The target was the ribonuclease P protein component from Campylobacterales: MITLKSKKDFDIVYKSPKKWHNPYFILFFKENLKSSRIGFCVSKKVGNAVCRNFVKRRLRNLYRNSMSNLISGDMVLLAKSGLDKAPYSTLQSSYNHALMRLKLLQTG

The starting design was an antibody Fv, with residues numbered sequentially along each chain: VH: QVQLVQSGAEVKKPGASVKVSCKAFGYTLTERPTHWVRQAPGQGLEWVGWIFPRFRVSNYAQKFQGRVTMTRDTSISTAYMELSRLRSDDTAVYYCAREESSSRRSYIWGQGTMVTVSS VL: DIQMTQSPSSVSASVGDRVTIACRASESVRYRLNWYQQRPGKAPQLLIYAASNLQSGVPSRFSGSGSGTDFTLTINSLQPEDFATYYCQQNRDNDYTFGGGTKLEIK

Co-folded model of the target and the binder:
């Protein structure tokens, strides 16, 4: 798992037209044939440090389970308040729906 | 070695539904995508859709939206395609194709199921 | 909805000939294009993936080229077993479409 490191890298992904909103997070995706990287954005509005670390771990799990089946590119997952209280299965369904709607799954 | 065996030929009337099964034998990748492709007599190949069990998603060709449902039963290694509100131009051989292994480029095909819709 | 156009719809050629089949996409599919061979009464079989990569077990007389919207399947030194119908298929957006097919008749 390779992470986005700079604000510049995040800004490039944020400008992509491939984005999907749901109640728990926003998924941004920038296609790139040469790299596949992930960024997590969890602001202080989400909660204290313990909550933010928990939220980040949940988002990391969603990405890790999908990364071998994604088209090449950089993703940003931007957390919304309340993500920490949602069932993980609901987060999975929301994440998988976003992958489908943005056509990010590579099946063949 | 994985083998896909599809259910037998069906004859249906317009307005009915058909459910075609595709059972995997041998080593099976139940978490891998299954595609459905049809071919009307003397015509070319037409993609119907796919189901990707790992992510619990499916995607259907626009012309089949609202009429097709793809499901699976992992306990018996079987995928299903159900097509409703049949009409005569749905007459075709329906093929399933499933990923052979970890290679996303290699698919095993079933033998095909003839579905005949006669008015 | 990406339209795939194959040409010609049929071709007649002799053993040993070089045959070229074209496939054009209505918009760029980058390199996300496959070529399939279908013999009469059989399920399709993959020949070429990602525009130019030969599938394992496929004879080297088959090759693919192109990217974006224009693609070509070439068969060098045509053999009797190459009598079949050939299909291109784009798989860019998880909404896959096939070309209309090219029937190759050996004469």

All structures and binding outcomes described here were computed, not measured in experiments.

The first design looked at heavy S58D, which was predicted to reduce binding. The original serine, in CDR-H2, only grazed target M100. With aspartate in its place, the antibody could not be positioned on the target with confidence, so there were no new contacts to interpret. A negative charge may have been unwelcome near a nonpolar methionine, but that remained a guess. The starting design stayed the best design so far.

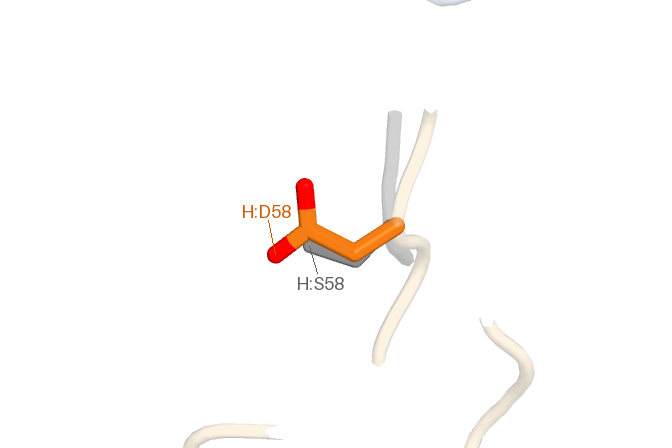
Heavy S58D is laid onto the earlier design's pose, with the old side chain gray and the new one orange; target residues, blue in close-ups, are too distant to appear here. Dashes in these pictures mark polar contacts in a single prediction; the discussion ignores those that don't recur across predictions.

For predicted binding to the target, heavy P33R was highly detrimental. This CDR-H1 proline had rested against target T107, and the arginine variant gave no reliable model of the complex. Proline is compact and restricts the backbone, whereas arginine is long, flexible and charged. The substitution could therefore have crowded the threonine or changed the shape of the loop. Proline was kept.

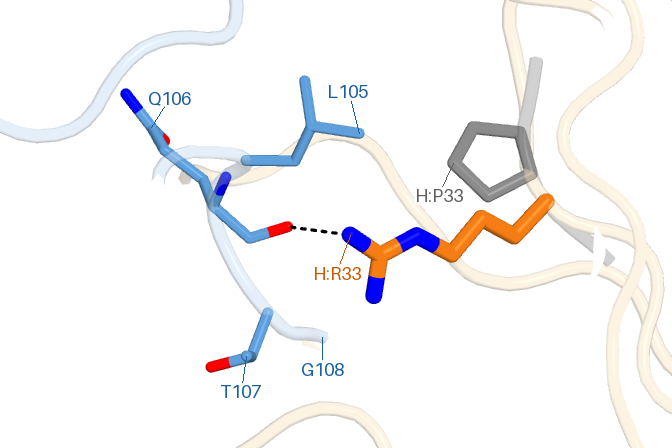
Heavy P33R is shown with target L105, Q106, T107 and G108.

As modelled, heavy R54K was a gain for binding. The CDR-H2 arginine had made only glancing contact with target N65 and N69. Lysine hydrogen-bonded to the backbone of target N65 and to target N69, and elsewhere heavy H35 gained a hydrogen bond to the backbone of target T107. Both arginine and lysine are positive, so the benefit probably came from geometry, with the smaller amino group fitting these helical asparagines better than the broad guanidinium did. This became the best design so far, and heavy K54 was carried forward.

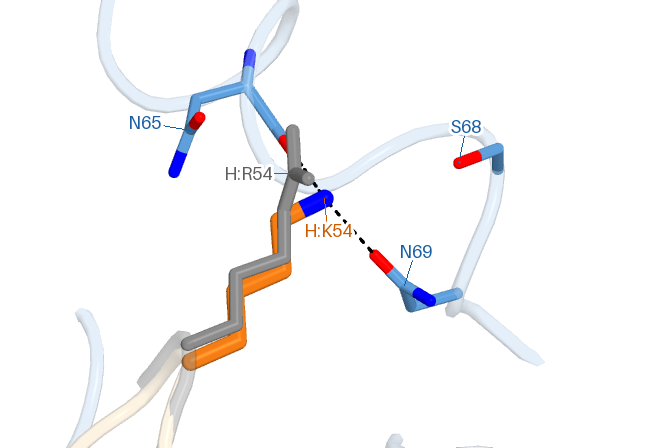
Heavy R54K is shown beside target N65, S68 and N69.

Heavy H35Y/light Y96N drew a computed call of no real difference. In CDR-H1, heavy H35 had packed against target T107 and hydrogen-bonded to its backbone. Tyrosine there lay against both target T107 and G108 and bonded to the backbone of the glycine instead. In CDR-L3, light Y96 had also bonded to the backbone of target T107, but the shorter asparagine hardly reached either target residue. Light N91 lost its hydrogen bond to the backbone of target G108 as well. Gains on one chain may have offset losses on the other, although the separate effects were unknown. Neither substitution was kept.

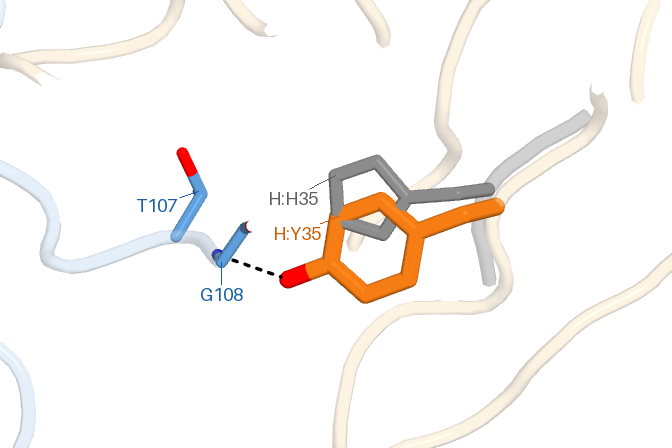
Heavy H35Y is shown with target T107 and G108.

For the light N94Y variant, the predicted verdict was an improved binder. The CDR-L3 asparagine had packed against target K103 and hydrogen-bonded to the backbone of target L105. Tyrosine preserved those contacts, added hydrogen bonds to the backbones of target L99 and L104, and extended the packing to target M100 and T107. An aromatic ring tipped with a hydroxyl seemed well suited to this spot, where a helix gave way to a loop and offered both nonpolar surface and available backbone groups. Heavy Y107 also gained a hydrogen bond to the backbone of target G108. Light Y94 joined heavy K54 in the best design so far.

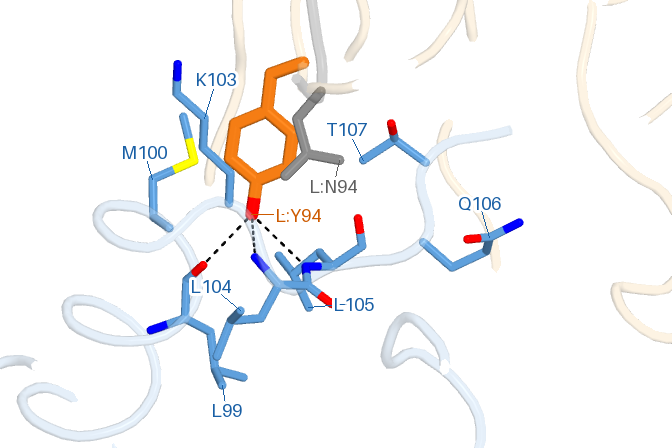
Light N94Y is shown among target L99, M100, K103, L104, L105, Q106 and T107.

The next design examined heavy R32S, and the prediction was reduced binding. The CDR-H1 arginine had only brushed target N69, and serine made no lasting contact. Heavy R104 gained a hydrogen bond to the backbone of target S68, while heavy Y107 switched its hydrogen bond from the backbone of target G108 to that of target T107. These changes did not readily explain the loss. Arginine was retained.

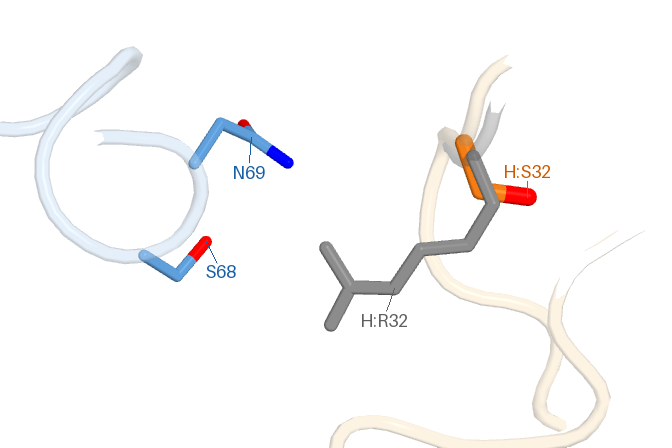
Heavy R32S is shown near target S68 and N69.

To modelled binding, heavy Y107T was severely detrimental. The CDR-H3 tyrosine had lain against target G108 and hydrogen-bonded to its backbone, whereas threonine had no stable contact with the target. The losses spread further: heavy N59 came away from target M100, light Y96 stopped packing against target T107, and light N91 lost its bond to the backbone of target G108. This suggested that the large ring helped to seat the end of the target between the heavy and light chains, which a small branched side chain could not do. The substitution was discarded.

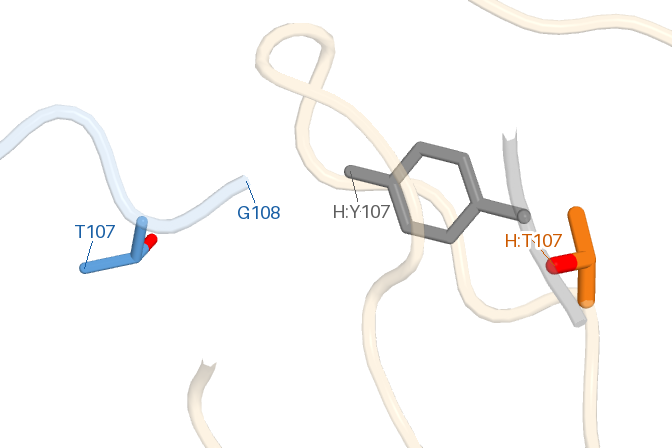
Heavy Y107T is shown with target T107 and G108.

By the calculations, heavy H35S was a loss for binding. Histidine had hydrogen-bonded to the backbone of target T107, but serine scarcely touched that residue, and heavy Y107 lost its bond to the backbone of target G108. Serine can form hydrogen bonds too, so the likely problem was reach. The longer tyrosine, tried earlier as part of a pair, had still bonded to the target backbone from this position. Histidine stayed.

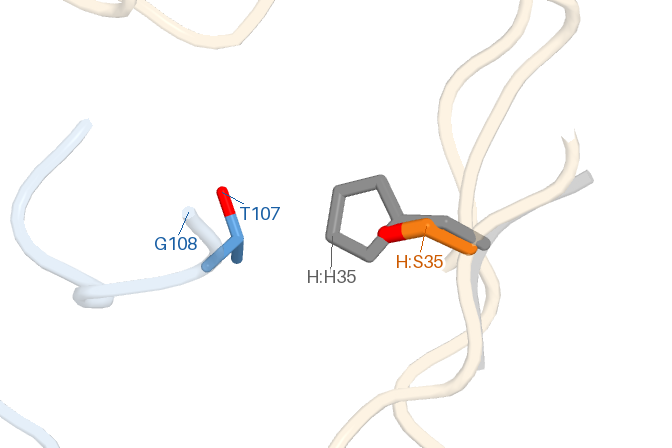
Heavy H35S is shown next to target T107 and G108.

On heavy V57W/heavy R105I, the predicted call was much worse. In CDR-H2, valine had packed against target M100, and tryptophan reached both target M100 and L105. In CDR-H3, arginine had skimmed target Q106, and isoleucine made no consistent contact. Heavy R32 gained a hydrogen bond to the backbone of target S68, but heavy W50 and N59 lost their packing against target M100, as did heavy F55 against target S66. The bulky indole may have displaced its neighbours, though removing the arginine's charge could also have mattered. Neither substitution was tested alone, and both were dropped.

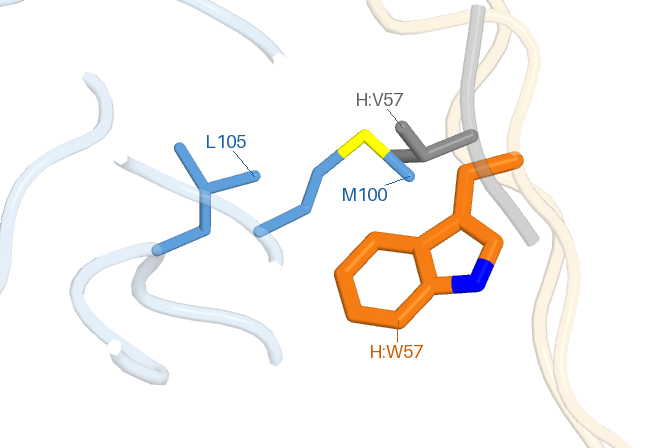
Heavy V57W is shown with target M100 and L105.

The computed verdict on the heavy P33H variant was a greatly impaired binder. Like proline, histidine packed against target T107, and it even added a hydrogen bond to that residue's backbone, so the contacts did not account for the result. Taken with the arginine variant, it suggested that this position needed proline's small size or its constraint on the loop more than an extra polar group. Proline again remained.

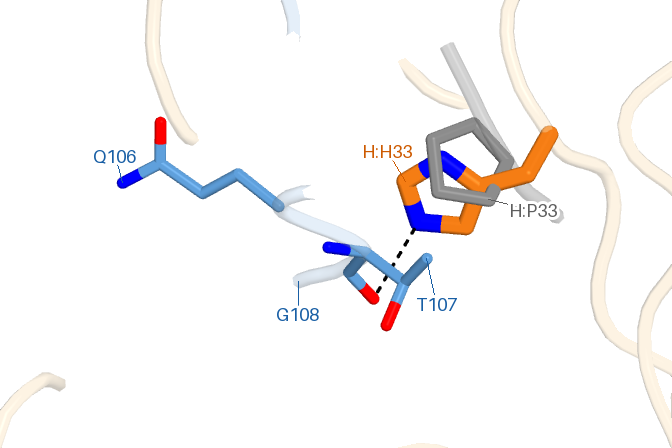
Heavy P33H is shown beside target Q106, T107 and G108.

Another design looked at heavy E99R/light Y96H, which was predicted to enhance binding. In CDR-H3, glutamate had made marginal contact with target G108, whereas arginine hydrogen-bonded to its backbone. Light H96 kept the tyrosine's packing and hydrogen bond with target T107, but gave up the bonds to the backbones of target T107 and G108 and the packing against the glycine. Heavy Y107 and light N91 also lost their bonds to the backbone of target G108.

The prediction thus improved even as hydrogen bonds disappeared. One possible reason was charge: target G108 ended the sequence shown, and a terminal carboxylate would favor a nearby arginine over a glutamate. The smaller histidine may also have made room, but the credit could not be divided. Both substitutions entered the best design so far.

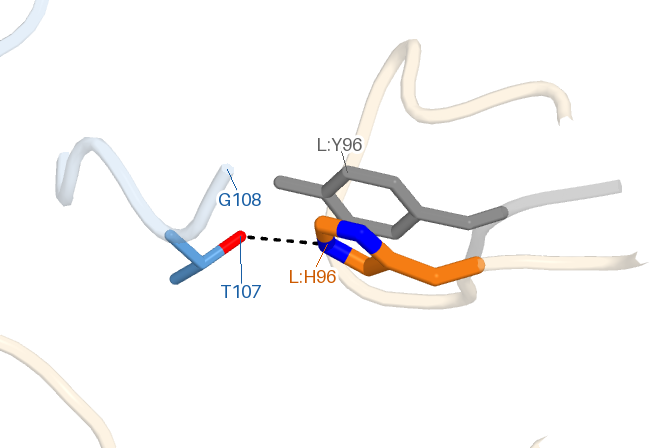
Light Y96H is shown with target T107 and G108.

For expected binding to the target, heavy S102V was neutral. Neither serine nor valine at this CDR-H3 position held a steady contact with the target, which probably explained why exchanging a polar side chain for a nonpolar one mattered so little. Heavy R32 picked up a hydrogen bond to target Q106 without evident benefit. The substitution was not carried forward.

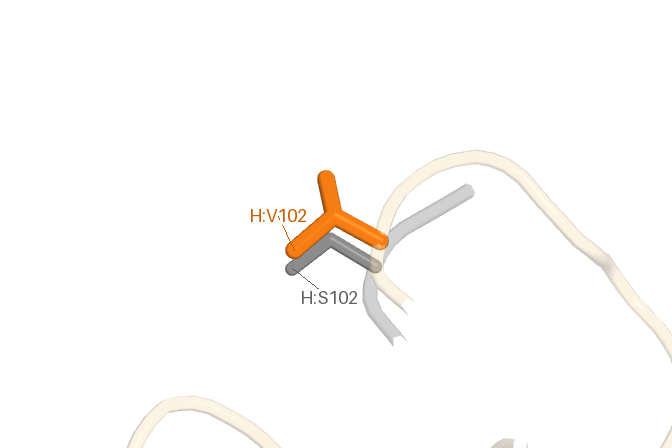
Heavy S102V is shown with no target residue close enough to be drawn.

As predicted, heavy E31D left binding essentially unchanged. Before and after the substitution, this CDR-H1 residue hydrogen-bonded to target N69 through its own backbone. Shortening the side chain while keeping its negative charge apparently left that interaction undisturbed. Glutamate was retained.

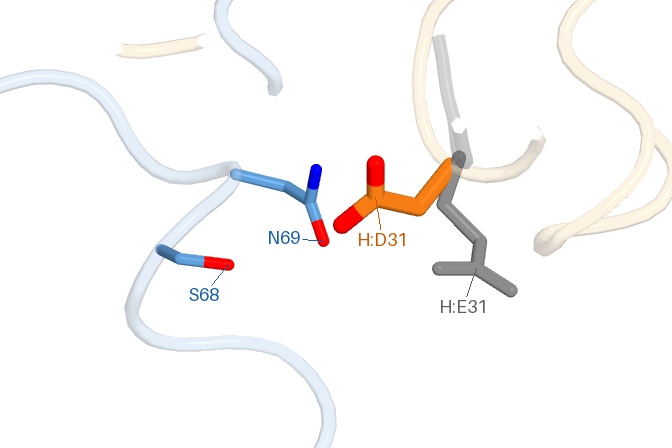
Heavy E31D is shown near target S68 and N69.

Heavy Y107W received a modelled call of about the same. In the best design so far, which now contained heavy R99 and light H96, the tyrosine only lightly touched target T107 and G108. Tryptophan packed against target G108 but brought no clear advantage. The contrast with threonine suggested that aromatic bulk was useful here, although the two substitutions were made in different backgrounds. Tyrosine stayed.

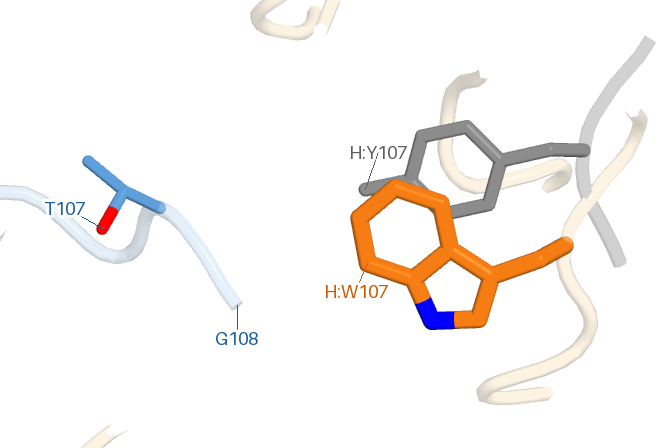
Heavy Y107W is shown alongside target T107 and G108.

For the heavy F55L variant, the predicted verdict was an impaired binder. The CDR-H2 phenylalanine had nestled against target S66, N69, N96, L99 and L105. Leucine kept the hydrogen bond from its own backbone to target N96, but no longer packed against that residue or target L99. Heavy F52 gained contact with target T107, while heavy K54 lost its bond to target N69 and heavy N59 lost its packing against target M100. Being hydrophobic was apparently not enough, and the broad, flat ring probably filled the site more completely. Phenylalanine was kept.

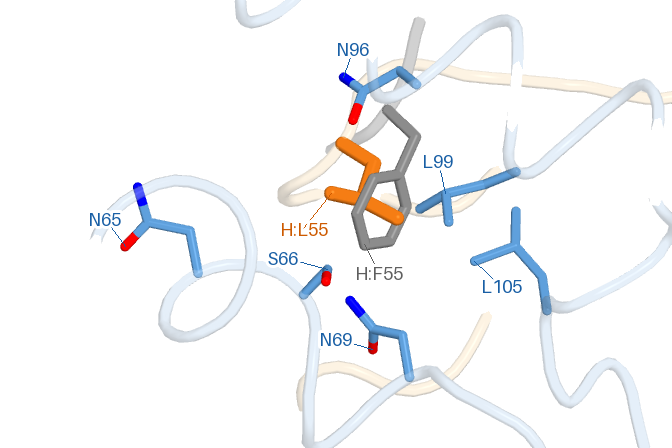
Heavy F55L is shown among target N65, S66, N69, N96, L99 and L105.

The best design overall carried heavy R54K/E99R and light N94Y/Y96H. It was predicted to bind far better than the starting design, and its interface was modelled with confidence. Its sequence was: VH: QVQLVQSGAEVKKPGASVKVSCKAFGYTLTERPTHWVRQAPGQGLEWVGWIFPKFRVSNYAQKFQGRVTMTRDTSISTAYMELSRLRSDDTAVYYCARRESSSRRSYIWGQGTMVTVSS VL: DIQMTQSPSSVSASVGDRVTIACRASESVRYRLNWYQQRPGKAPQLLIYAASNLQSGVPSRFSGSGSGTDFTLTINSLQPEDFATYYCQQNRDYDHTFGGGTKLEIK

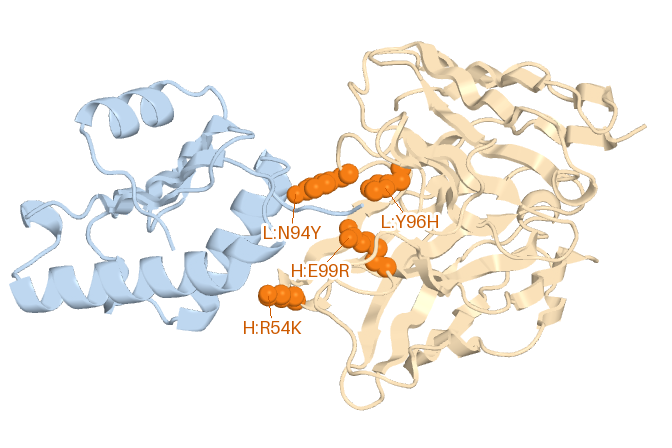
The whole final complex is shown with the target pale blue, the binder pale orange and the side chains that differ from the start as orange spheres.

Taken together, the predictions favored a binder that held the target's terminal loop, from K103 to G108, while covering the adjacent helices. Along the loop, they favored side chains able to reach and hydrogen-bond to the target backbone: tyrosine at light 94, histidine at heavy 35, and arginine at heavy 99, the last supported only in combination with histidine at light 96. They also favored a compact proline at heavy 33 against target T107 and a large aromatic residue at heavy 107 near target G108. On the helices, the preferred residues were lysine at heavy 54, bonding to target N65 and N69, and phenylalanine at heavy 55 for broad packing. Heavy W50, V57 and N59 covered target M100, and heavy F52 lay against target N69 and L105.

The predictions argued against larger polar residues at heavy 33, smaller side chains at heavy 32, 35, 55 and 107, aspartate at heavy 58, and the heavy V57W/R105I pair. The substitutions tried at heavy 31 and 102 offered no gain. Overall, the modelled target appeared to reward side chains whose length, shape and charge fitted the site, and an added hydrogen bond or a larger ring did not by itself ensure better predicted binding.